Scientist: How can a nanobody grip a surface where strands meet a helix and greasy side chains sit among charged ones? Any polar group it buries gives up water and needs a new partner.

The target is a bacterial HicB-like antitoxin domain-containing protein: MKPTFTALIEREDDMYVSLCPELDIASQGYTIEEARTNLKEAIELFFEYASDEEIKQRLKSEIYITPIEVEIGETENSIS

The starting nanobody is: EVQLQASGGGFVQPGGSLRLSCAASGATSRINIMGWFRQAPGKEREFVSAIQTGRTDTHYYADSVKGRFTISRDNSKNTVYLQMNSLRAEDTATYYCAWNRRAYNLKDFDYWGQGTQVTVSS

The predicted pose of the binder on its target:
Amino acid sequence: MKPTFTALIEREDDMYVSLCPELDIASQGYTIEEARTNLKEAIELFFEYASDEEIKQRLKSEIYITPIEVEIGETENSIS
Amino acid sequence: EVQLQASGGGFVQPGGSLRLSCAASGATSRINIMGWFRQAPGKEREFVSAIQTGRTDTHYYADSVKGRFTISRDNSKNTVYLQMNSLRAEDTATYYCAWNRRAYNLKDFDYWGQGTQVTVSS
Repeated sequence: MKPTFTALIEREDDMYVSLCPELDIASQGYTIEEARTNLKEAIELFFEYASDEEIKQRLKSEIYITPIEVEIGETENSIS
Repeated sequence: EVQLQASGGGFVQPGGSLRLSCAASGATSRINIMGWFRQAPGKEREFVSAIQTGRTDTHYYADSVKGRFTISRDNSKNTVYLQMNSLRAEDTATYYCAWNRRAYNLKDFDYWGQGTQVTVSS
């Protein structure tokens, strides 16, 4: 079985940072594809060394990513 | 590039404890993997422990040290510590710190320190 994991990738300075939220593992690269590939390697390393118990404790059962529409307006933060 | 300074080695009796430190400097990055390897005379260098950046850091241990050694690091992510408890004669070795920008495997690090000697003897 080849499970699928989530890669959340964001720009950070001159690099891209990647995060697997299911396992809380991070990586990086100078391109999006490099950051994604390096994250894959980091995940595979985790499973190479993890016991069944460590996998059960670490792995999130479900991650759901969805857009949320919000209204953003001018606020008076100095009133607080 | 990246320079590594390992320290904290010494002489200790069986059952004792030591704490190793490794500071990374130079062209480091916040996201990295740092690890400890050891080499006894006449033997090949072997993996001991590693710590990899994540939302929560991931800790790796060789089976021979699980439960006795603990790897950790400071808030900067550039200094790692290896707490070695319940030391045994077979833990005697030169301990090397290693650093890599990415997790690839636990045998192939780009940067290495000079090492610090740990001797466990009665």

Numbering runs sequentially along each chain, and the parent is the best design so far.

Colleague: Every structure and outcome here is computed, and none has been tested by experiment.

Scientist: Is the mutant with Ser29→Arg in CDR1 and Arg101→Pro and Leu106→Val in CDR3 worse at binding than the start?

Colleague: Yes, it is predicted to be worse. Neither has a reliable docking position, so contacts cannot say why.

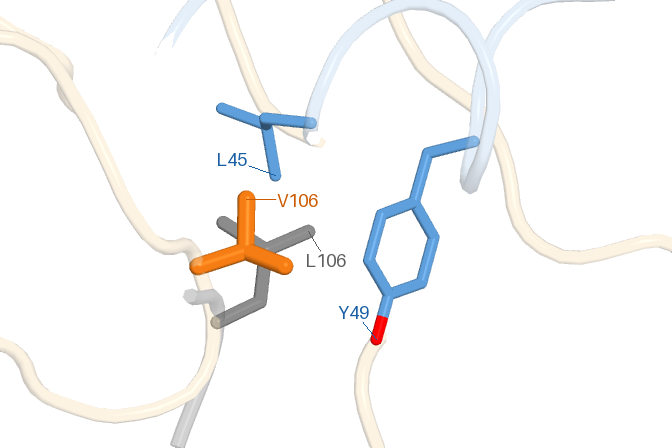
Leu106→Val with target Leu45 and Tyr49; close-ups show old side chains gray, new ones orange and target residues blue. Throughout, dashed lines are the polar contacts of just the one model drawn; the discussion ignores those that don't recur across predictions.

Scientist: Will the target be bound less tightly after Arg30→Tyr, Arg102→Gly and Leu106→Met?

Colleague: Yes, less tightly in the prediction. Two positive charges go, but the placement is still too uncertain to interpret.

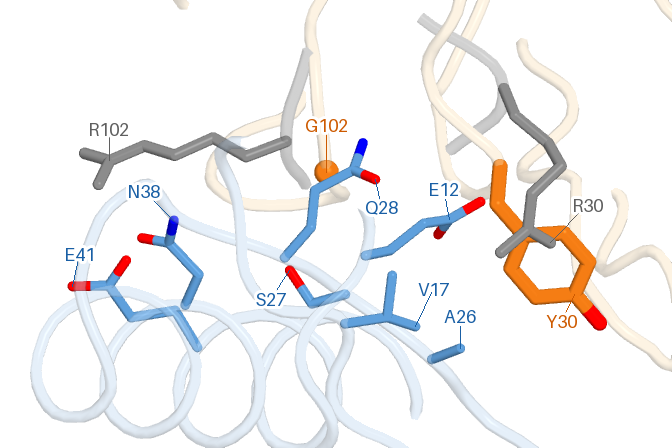
Arg102→Gly and Arg30→Tyr with target Glu12, Ser27 and Asn38.

Scientist: Do Ile31→Pro, Arg102→Ser and, in CDR2, Arg55→Tyr make the binder stick better?

Colleague: No, predicted binding worsens. No clear interface emerges, and the start remains the parent.

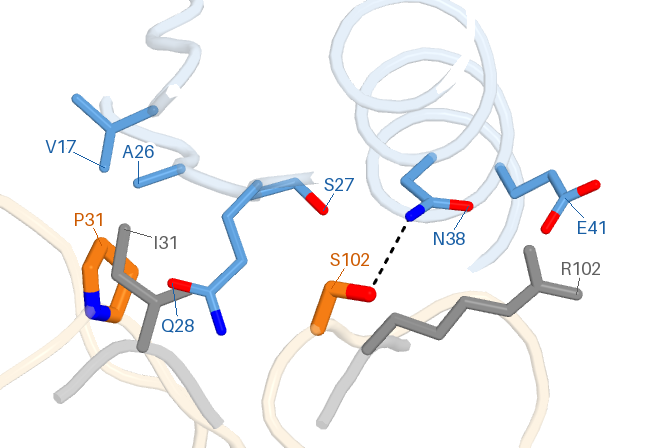
Ile31→Pro and Arg102→Ser with target Val17, Gln28 and Asn38.

Scientist: Is binding lost with Ile33→Leu, Arg101→Glu and Tyr104→His?

Colleague: No, a large gain is predicted, and a defined interface appears. Binder His104 rests against target Asn38 and Glu41 and hydrogen-bonds to Ala42, backbone to backbone. Binder Glu101 bonds to target Gln28 through its backbone and also to target Tyr30, while binder Leu33 grazes target Leu45. Histidine may suit the polar helix face better than the larger tyrosine, though no replacement is isolated. All three enter the new parent.

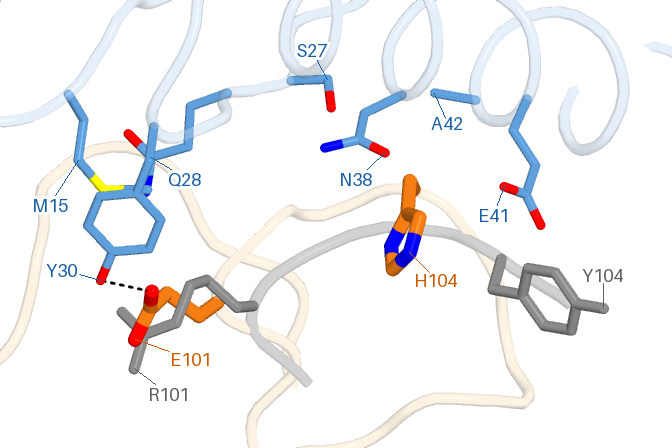
Arg101→Glu and Tyr104→His with target Gln28, Tyr30, Asn38, Glu41 and Ala42.

Scientist: Do Thr53→Ser, His104→Phe and Asn105→Ser undermine what this parent does well?

Colleague: Yes, severely in the model, and the docking becomes uncertain. The parent's Asn105 hydrogen-bonds to target Glu41, which shorter serine may not reach. Phenylalanine also lacks histidine's polar nitrogens.

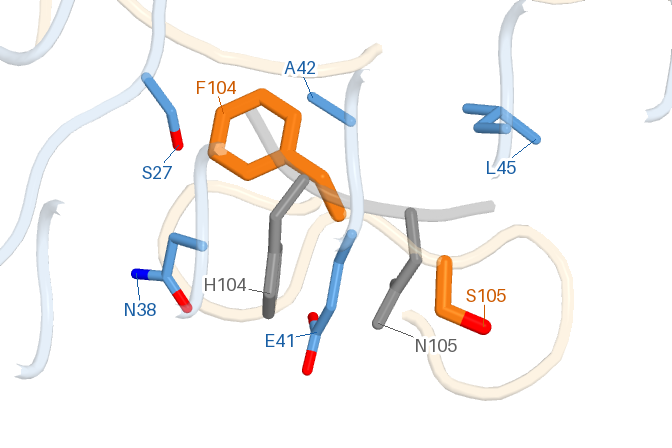
His104→Phe and Asn105→Ser with target Asn38, Glu41 and Ala42.

Scientist: Would Gln52→Trp, His104→Leu and Asn105→His leave binding unaffected?

Colleague: No, predicted binding drops sharply, with no dependable placement. The parent's Gln52 brushes target Ile25, Ala26, Ala42 and Leu45, where tryptophan may not fit. Leucine again puts a nonpolar group by target Asn38 and Glu41.

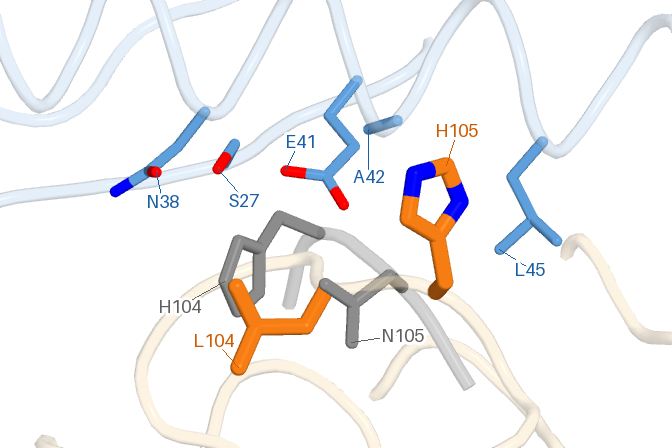
His104→Leu and Asn105→His, laid onto the parent's pose, with target Asn38 and Glu41.

Scientist: Is the Ile31→Ala, Gly54→Ile and Thr58→Val mutant a worse binder?

Colleague: Yes, far worse by prediction, and the binder shifts. Its Ile31 lies against target Val17, Ala26, Ser27 and Gln28, but alanine holds no lasting contact, and binder Ile54 takes over part of that patch. Valine lacks threonine's hydroxyl, and the hydrogen bond to target Arg58 goes. Binder Arg55 gains salt bridges to target Glu10 and Glu12 as binder Arg30 loses its bridge to Glu12, and the exchange apparently fails to compensate.

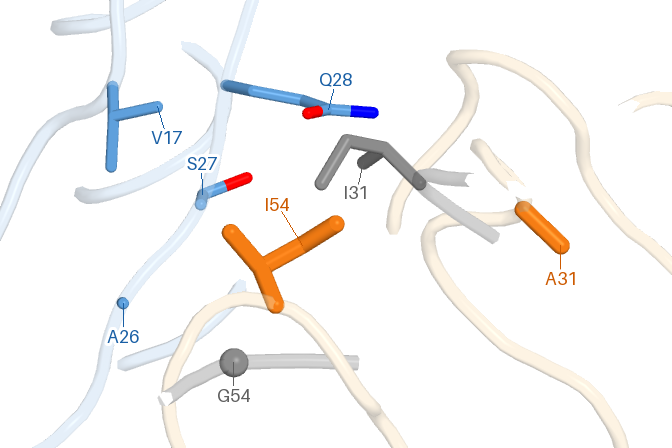
Ile31→Ala and Gly54→Ile, the old binder laid onto the new pose, with target Val17, Ala26 and Gln28.

Scientist: Is the target held less tightly after Leu33→Trp, Asp57→Arg and His104→Thr?

Colleague: Yes, much less tightly, the model suggests, and the fit is unresolved. Tryptophan may crowd target Leu45, and arginine replaces a negative charge beside target Arg58 with a potentially repulsive one.

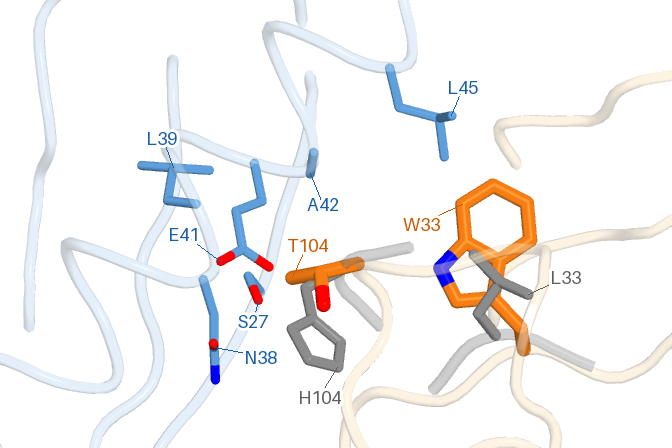
His104→Thr and Leu33→Trp with target Asn38, Glu41 and Leu45.

Scientist: Do Thr56→Gly, Glu101→Pro and His104→Asn help the binder stick?

Colleague: Yes, predicted binding improves. Binder Asn104 keeps the backbone bond to target Ala42 and adds hydrogen bonds to Asn38 and Glu41, plausibly because an amide can both donate and accept. Binder Pro101 retains the backbone bond to target Gln28 but drops the bond to Tyr30. Gly56 gives up faint contacts, while neighboring binder Arg55 gains contact with target Leu19 and a backbone pairing with Asp24. Binder Arg102 loses its pairing with target Gln28. The credit cannot be divided, and all three carry forward into the new parent.

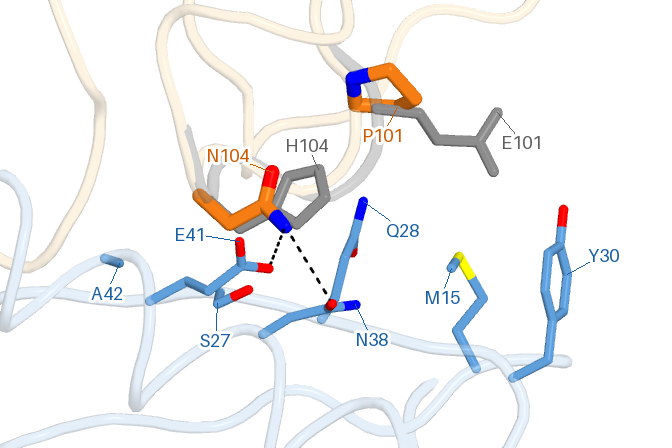
His104→Asn and Glu101→Pro with target Gln28, Tyr30, Asn38, Glu41 and Ala42.

Scientist: Is binding lost with Pro101→Arg, Asn104→Pro and Asn105→Thr?

Colleague: Yes, predicted binding declines steeply, leaving no trustworthy arrangement. Proline has neither a polar side chain nor a backbone NH, so it probably cannot reproduce binder Asn104's bonds to the helix.

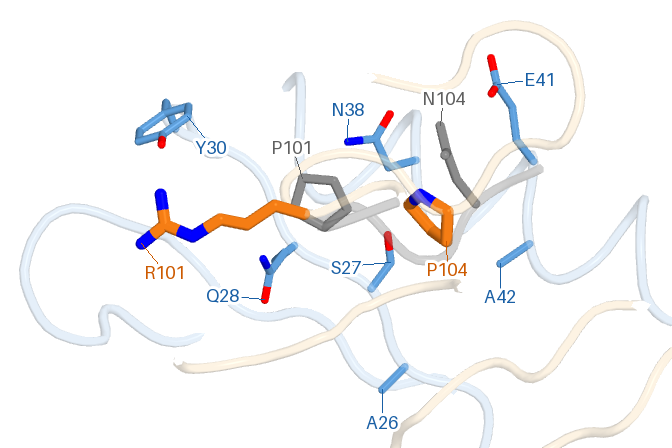
Asn104→Pro and Pro101→Arg with target Gln28, Asn38, Glu41 and Ala42.

Scientist: Do Thr53→Ser, Asn104→Pro and Lys107→Asp undermine the parent's hold?

Colleague: Yes, the modelled hold is far weaker and the docking unclear. The parent's Thr53 only skims target Ala26 and its Lys107 has no stable partner, so suspicion again falls on Pro104.

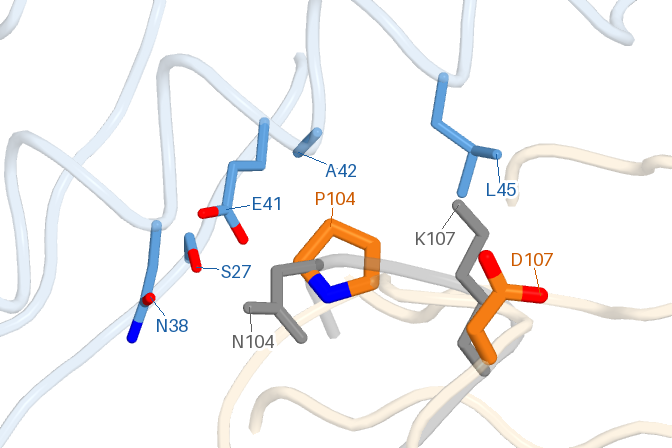
Asn104→Pro and Lys107→Asp with target Asn38, Glu41 and Ala42.

Scientist: Is binding unaffected by Arg30→His, Arg55→Lys and Leu106→Tyr?

Colleague: No, it is expected to fall greatly, with no settled interface. The parent's Arg30 and Arg55 form salt bridges with target Glu12 and Asp24, respectively. Histidine is shorter and mostly neutral, and lysine keeps the charge without arginine's flat bonding group, so both bridges may suffer.

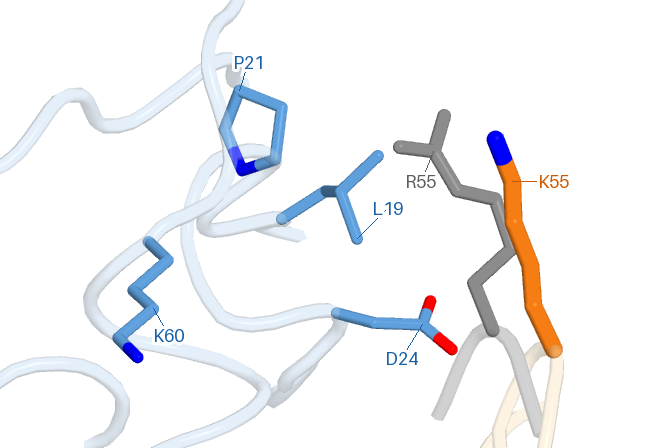
Arg55→Lys with target Leu19, Pro21, Asp24 and Lys60.

Scientist: Does the Ser29→Ala, Leu33→Gly and Pro101→Ala mutant bind worse?

Colleague: Yes, much worse as computed, and its position is doubtful. Alanine lacks the hydroxyl that binder Ser29 offers target Gln28, and the other replacements may loosen the loops.

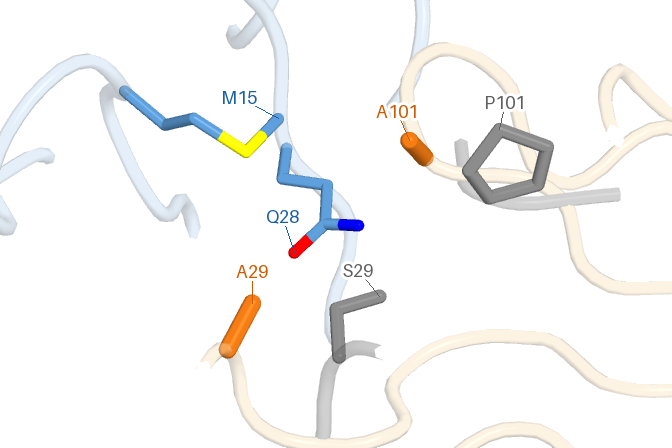
Pro101→Ala and Ser29→Ala with target Met15 and Gln28.

Scientist: Will the grip be less tight after Leu33→Tyr, Arg55→Tyr and Thr58→Asn?

Colleague: Yes, far less tight in the prediction. Binder Tyr33 leans more fully on target Leu45, and binder Asn58 still hydrogen-bonds to target Arg58. Binder Tyr55 covers target Leu19, Asp24 and Ala26 but loses the salt bridge and backbone pairing with Asp24. Those losses may outweigh removing a positive charge near target Lys60.

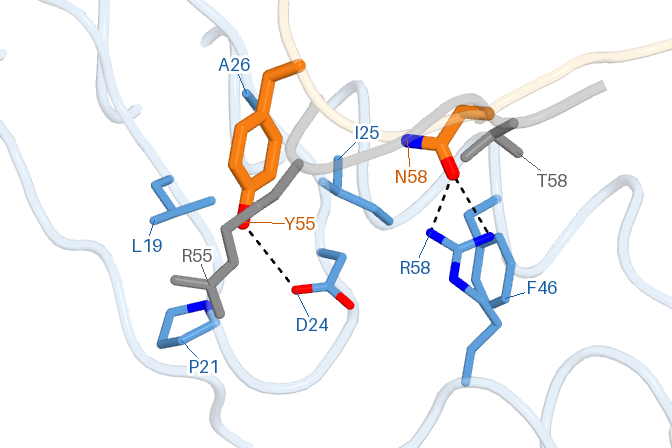
Arg55→Tyr and Thr58→Asn with target Leu19, Asp24 and Arg58.

Scientist: Do Leu33→Val, Asp57→Ser and Leu106→Tyr make it stick better?

Colleague: No, predicted binding is worse. Tyr106 meets target Leu45 and Tyr49 as leucine does, but Val33 and Ser57 lose light contacts. CDR2 gains bonds to the backbone of target Ala26 and Pro21, yet binder Arg55 loses its backbone pairing with target Asp24, and framework Phe47 leaves target Tyr49. The cost may lie in these indirect changes.

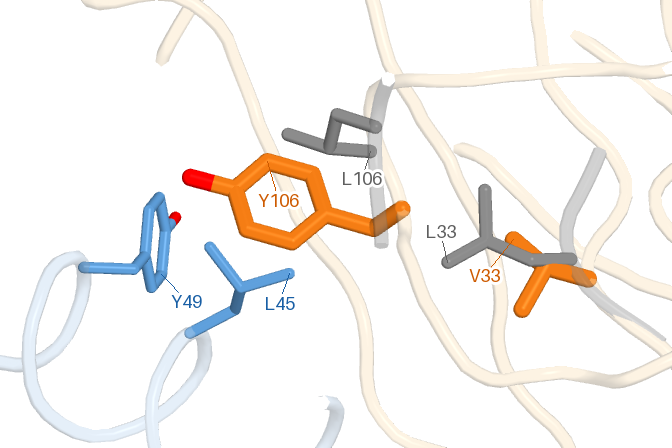
Leu106→Tyr and Leu33→Val with target Leu45 and Tyr49.

Scientist: Is binding lost with Ser29→Asn, Arg30→Tyr and Ala103→Tyr?

Colleague: Yes, the computed decline is large, and no clear docking survives. Tyrosine cannot replace binder Arg30's salt bridge to target Glu12. The parent's Ala103 sits close to target Ala26 and Ala42, perhaps leaving no room for a ring.

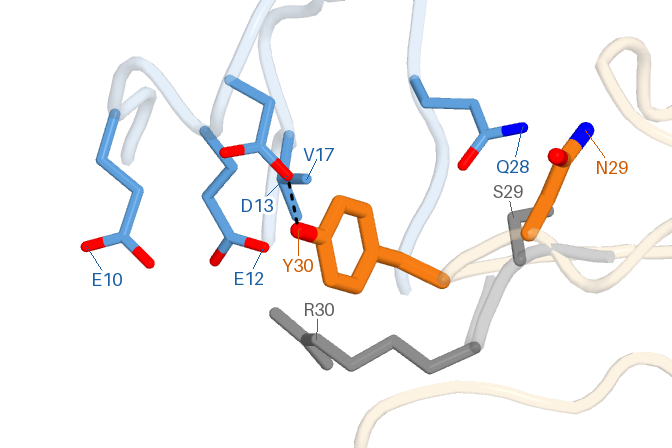
Arg30→Tyr and Ser29→Asn with target Glu12 and Gln28.

Scientist: Do Ile31→Thr, Asp57→Gln and Ala103→Trp undermine the parent?

Colleague: Yes, heavily by prediction, and the placement is unreliable. Threonine offers less greasy surface to target Val17, and binder position 103 again receives a ring that may not fit.

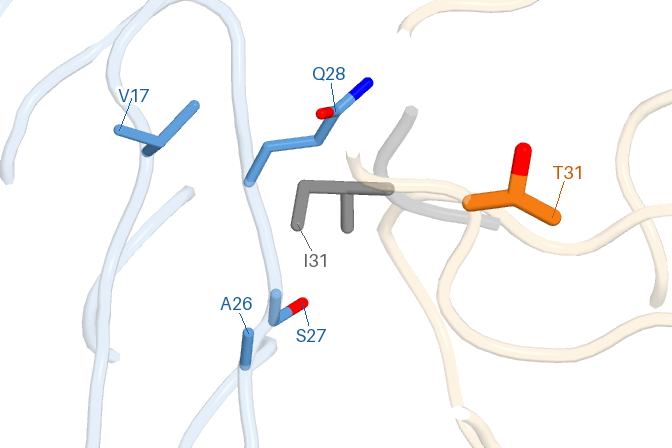
Ile31→Thr with target Val17, Ala26, Ser27 and Gln28.

Scientist: Would Pro101→Gln, Arg102→Tyr and Leu106→Trp leave binding where it is?

Colleague: No, modelled binding drops a long way. Gln101 keeps the backbone bond to target Gln28, Tyr102 spreads over target Met15, Gly29, Tyr30, Glu34 and Asn38, and Trp106 adds a bond to target Leu45's backbone. These contacts do not explain the drop. Despite other new CDR2 bonds, though, binder Arg55 again loses its backbone pairing with target Asp24, and binder Phe47 its contact with target Tyr49.

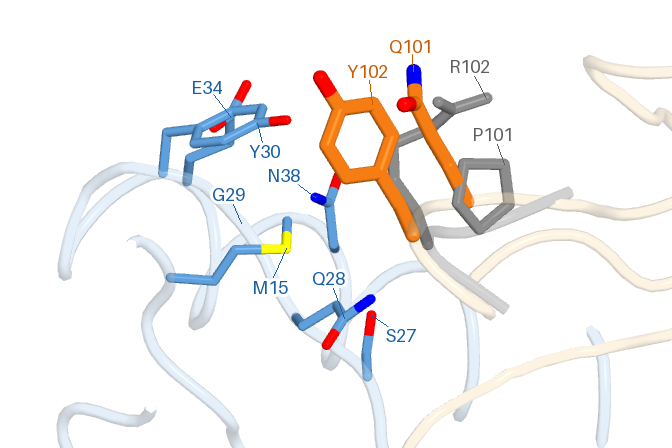
Arg102→Tyr and Pro101→Gln with target Met15, Gln28, Tyr30, Glu34 and Asn38.

Scientist: Is the Leu33→Val, Gln52→Leu and Asp57→Asn mutant worse at binding?

Colleague: Yes, it is predicted to be far worse. Val33 loses touch with target Leu45, Leu52 only grazes target Ala26 and Ala42, and Asn57 gains a backbone bond to target Arg58. The damage may lie elsewhere: binder Arg55 loses its backbone pairing with target Asp24, and binder Arg102 comes off target Asn38.

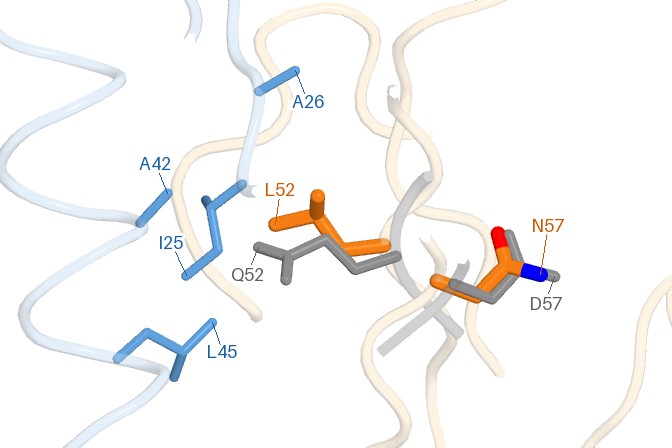
Gln52→Leu and Asp57→Asn with target Ile25, Ala26, Ala42 and Leu45.

Scientist: Which design comes out best overall?

Colleague: The parent carrying Ile33→Leu, Thr56→Gly, Arg101→Pro and Tyr104→Asn. It is predicted to bind far better than the start, through a confidently modelled interface.

Its sequence is: EVQLQASGGGFVQPGGSLRLSCAASGATSRINLMGWFRQAPGKEREFVSAIQTGRGDTHYYADSVKGRFTISRDNSKNTVYLQMNSLRAEDTATYYCAWNPRANNLKDFDYWGQGTQVTVSS

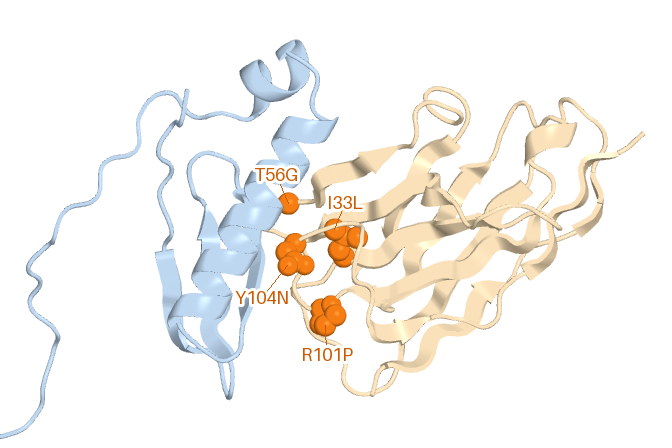
The whole final complex, target pale blue and binder pale orange, with side chains that differ from the start as orange spheres.

Scientist: So what does this target want from a binder?

Colleague: With the caution that replacements always come in groups, the predictions favor a compact amide at binder position 104, bonding to target Asn38 and Glu41 while its backbone meets Ala42. They favor arginines at binder positions 30 and 55 for target Glu12 and Asp24, and hydroxyls at binder positions 29 and 58 for target Gln28 and Arg58. The backbones of binder Ile31, Pro101 and Arg102 hold the target strand at Ser27 and Gln28.

Hydrophobic side chains complete the interface: binder Ile31 on target Val17, and binder Leu106 with framework Phe47 and Tyr60 on the patch formed by target Leu45, Phe46 and Tyr49.

The predictions disfavor mutants with proline or greasy residues at binder position 104, rings at 103, or substitutes for either salt-bridging arginine. Extra contact area is no guarantee, and mutants that lose binder Arg55's backbone pairing with target Asp24 are consistently predicted to bind less well.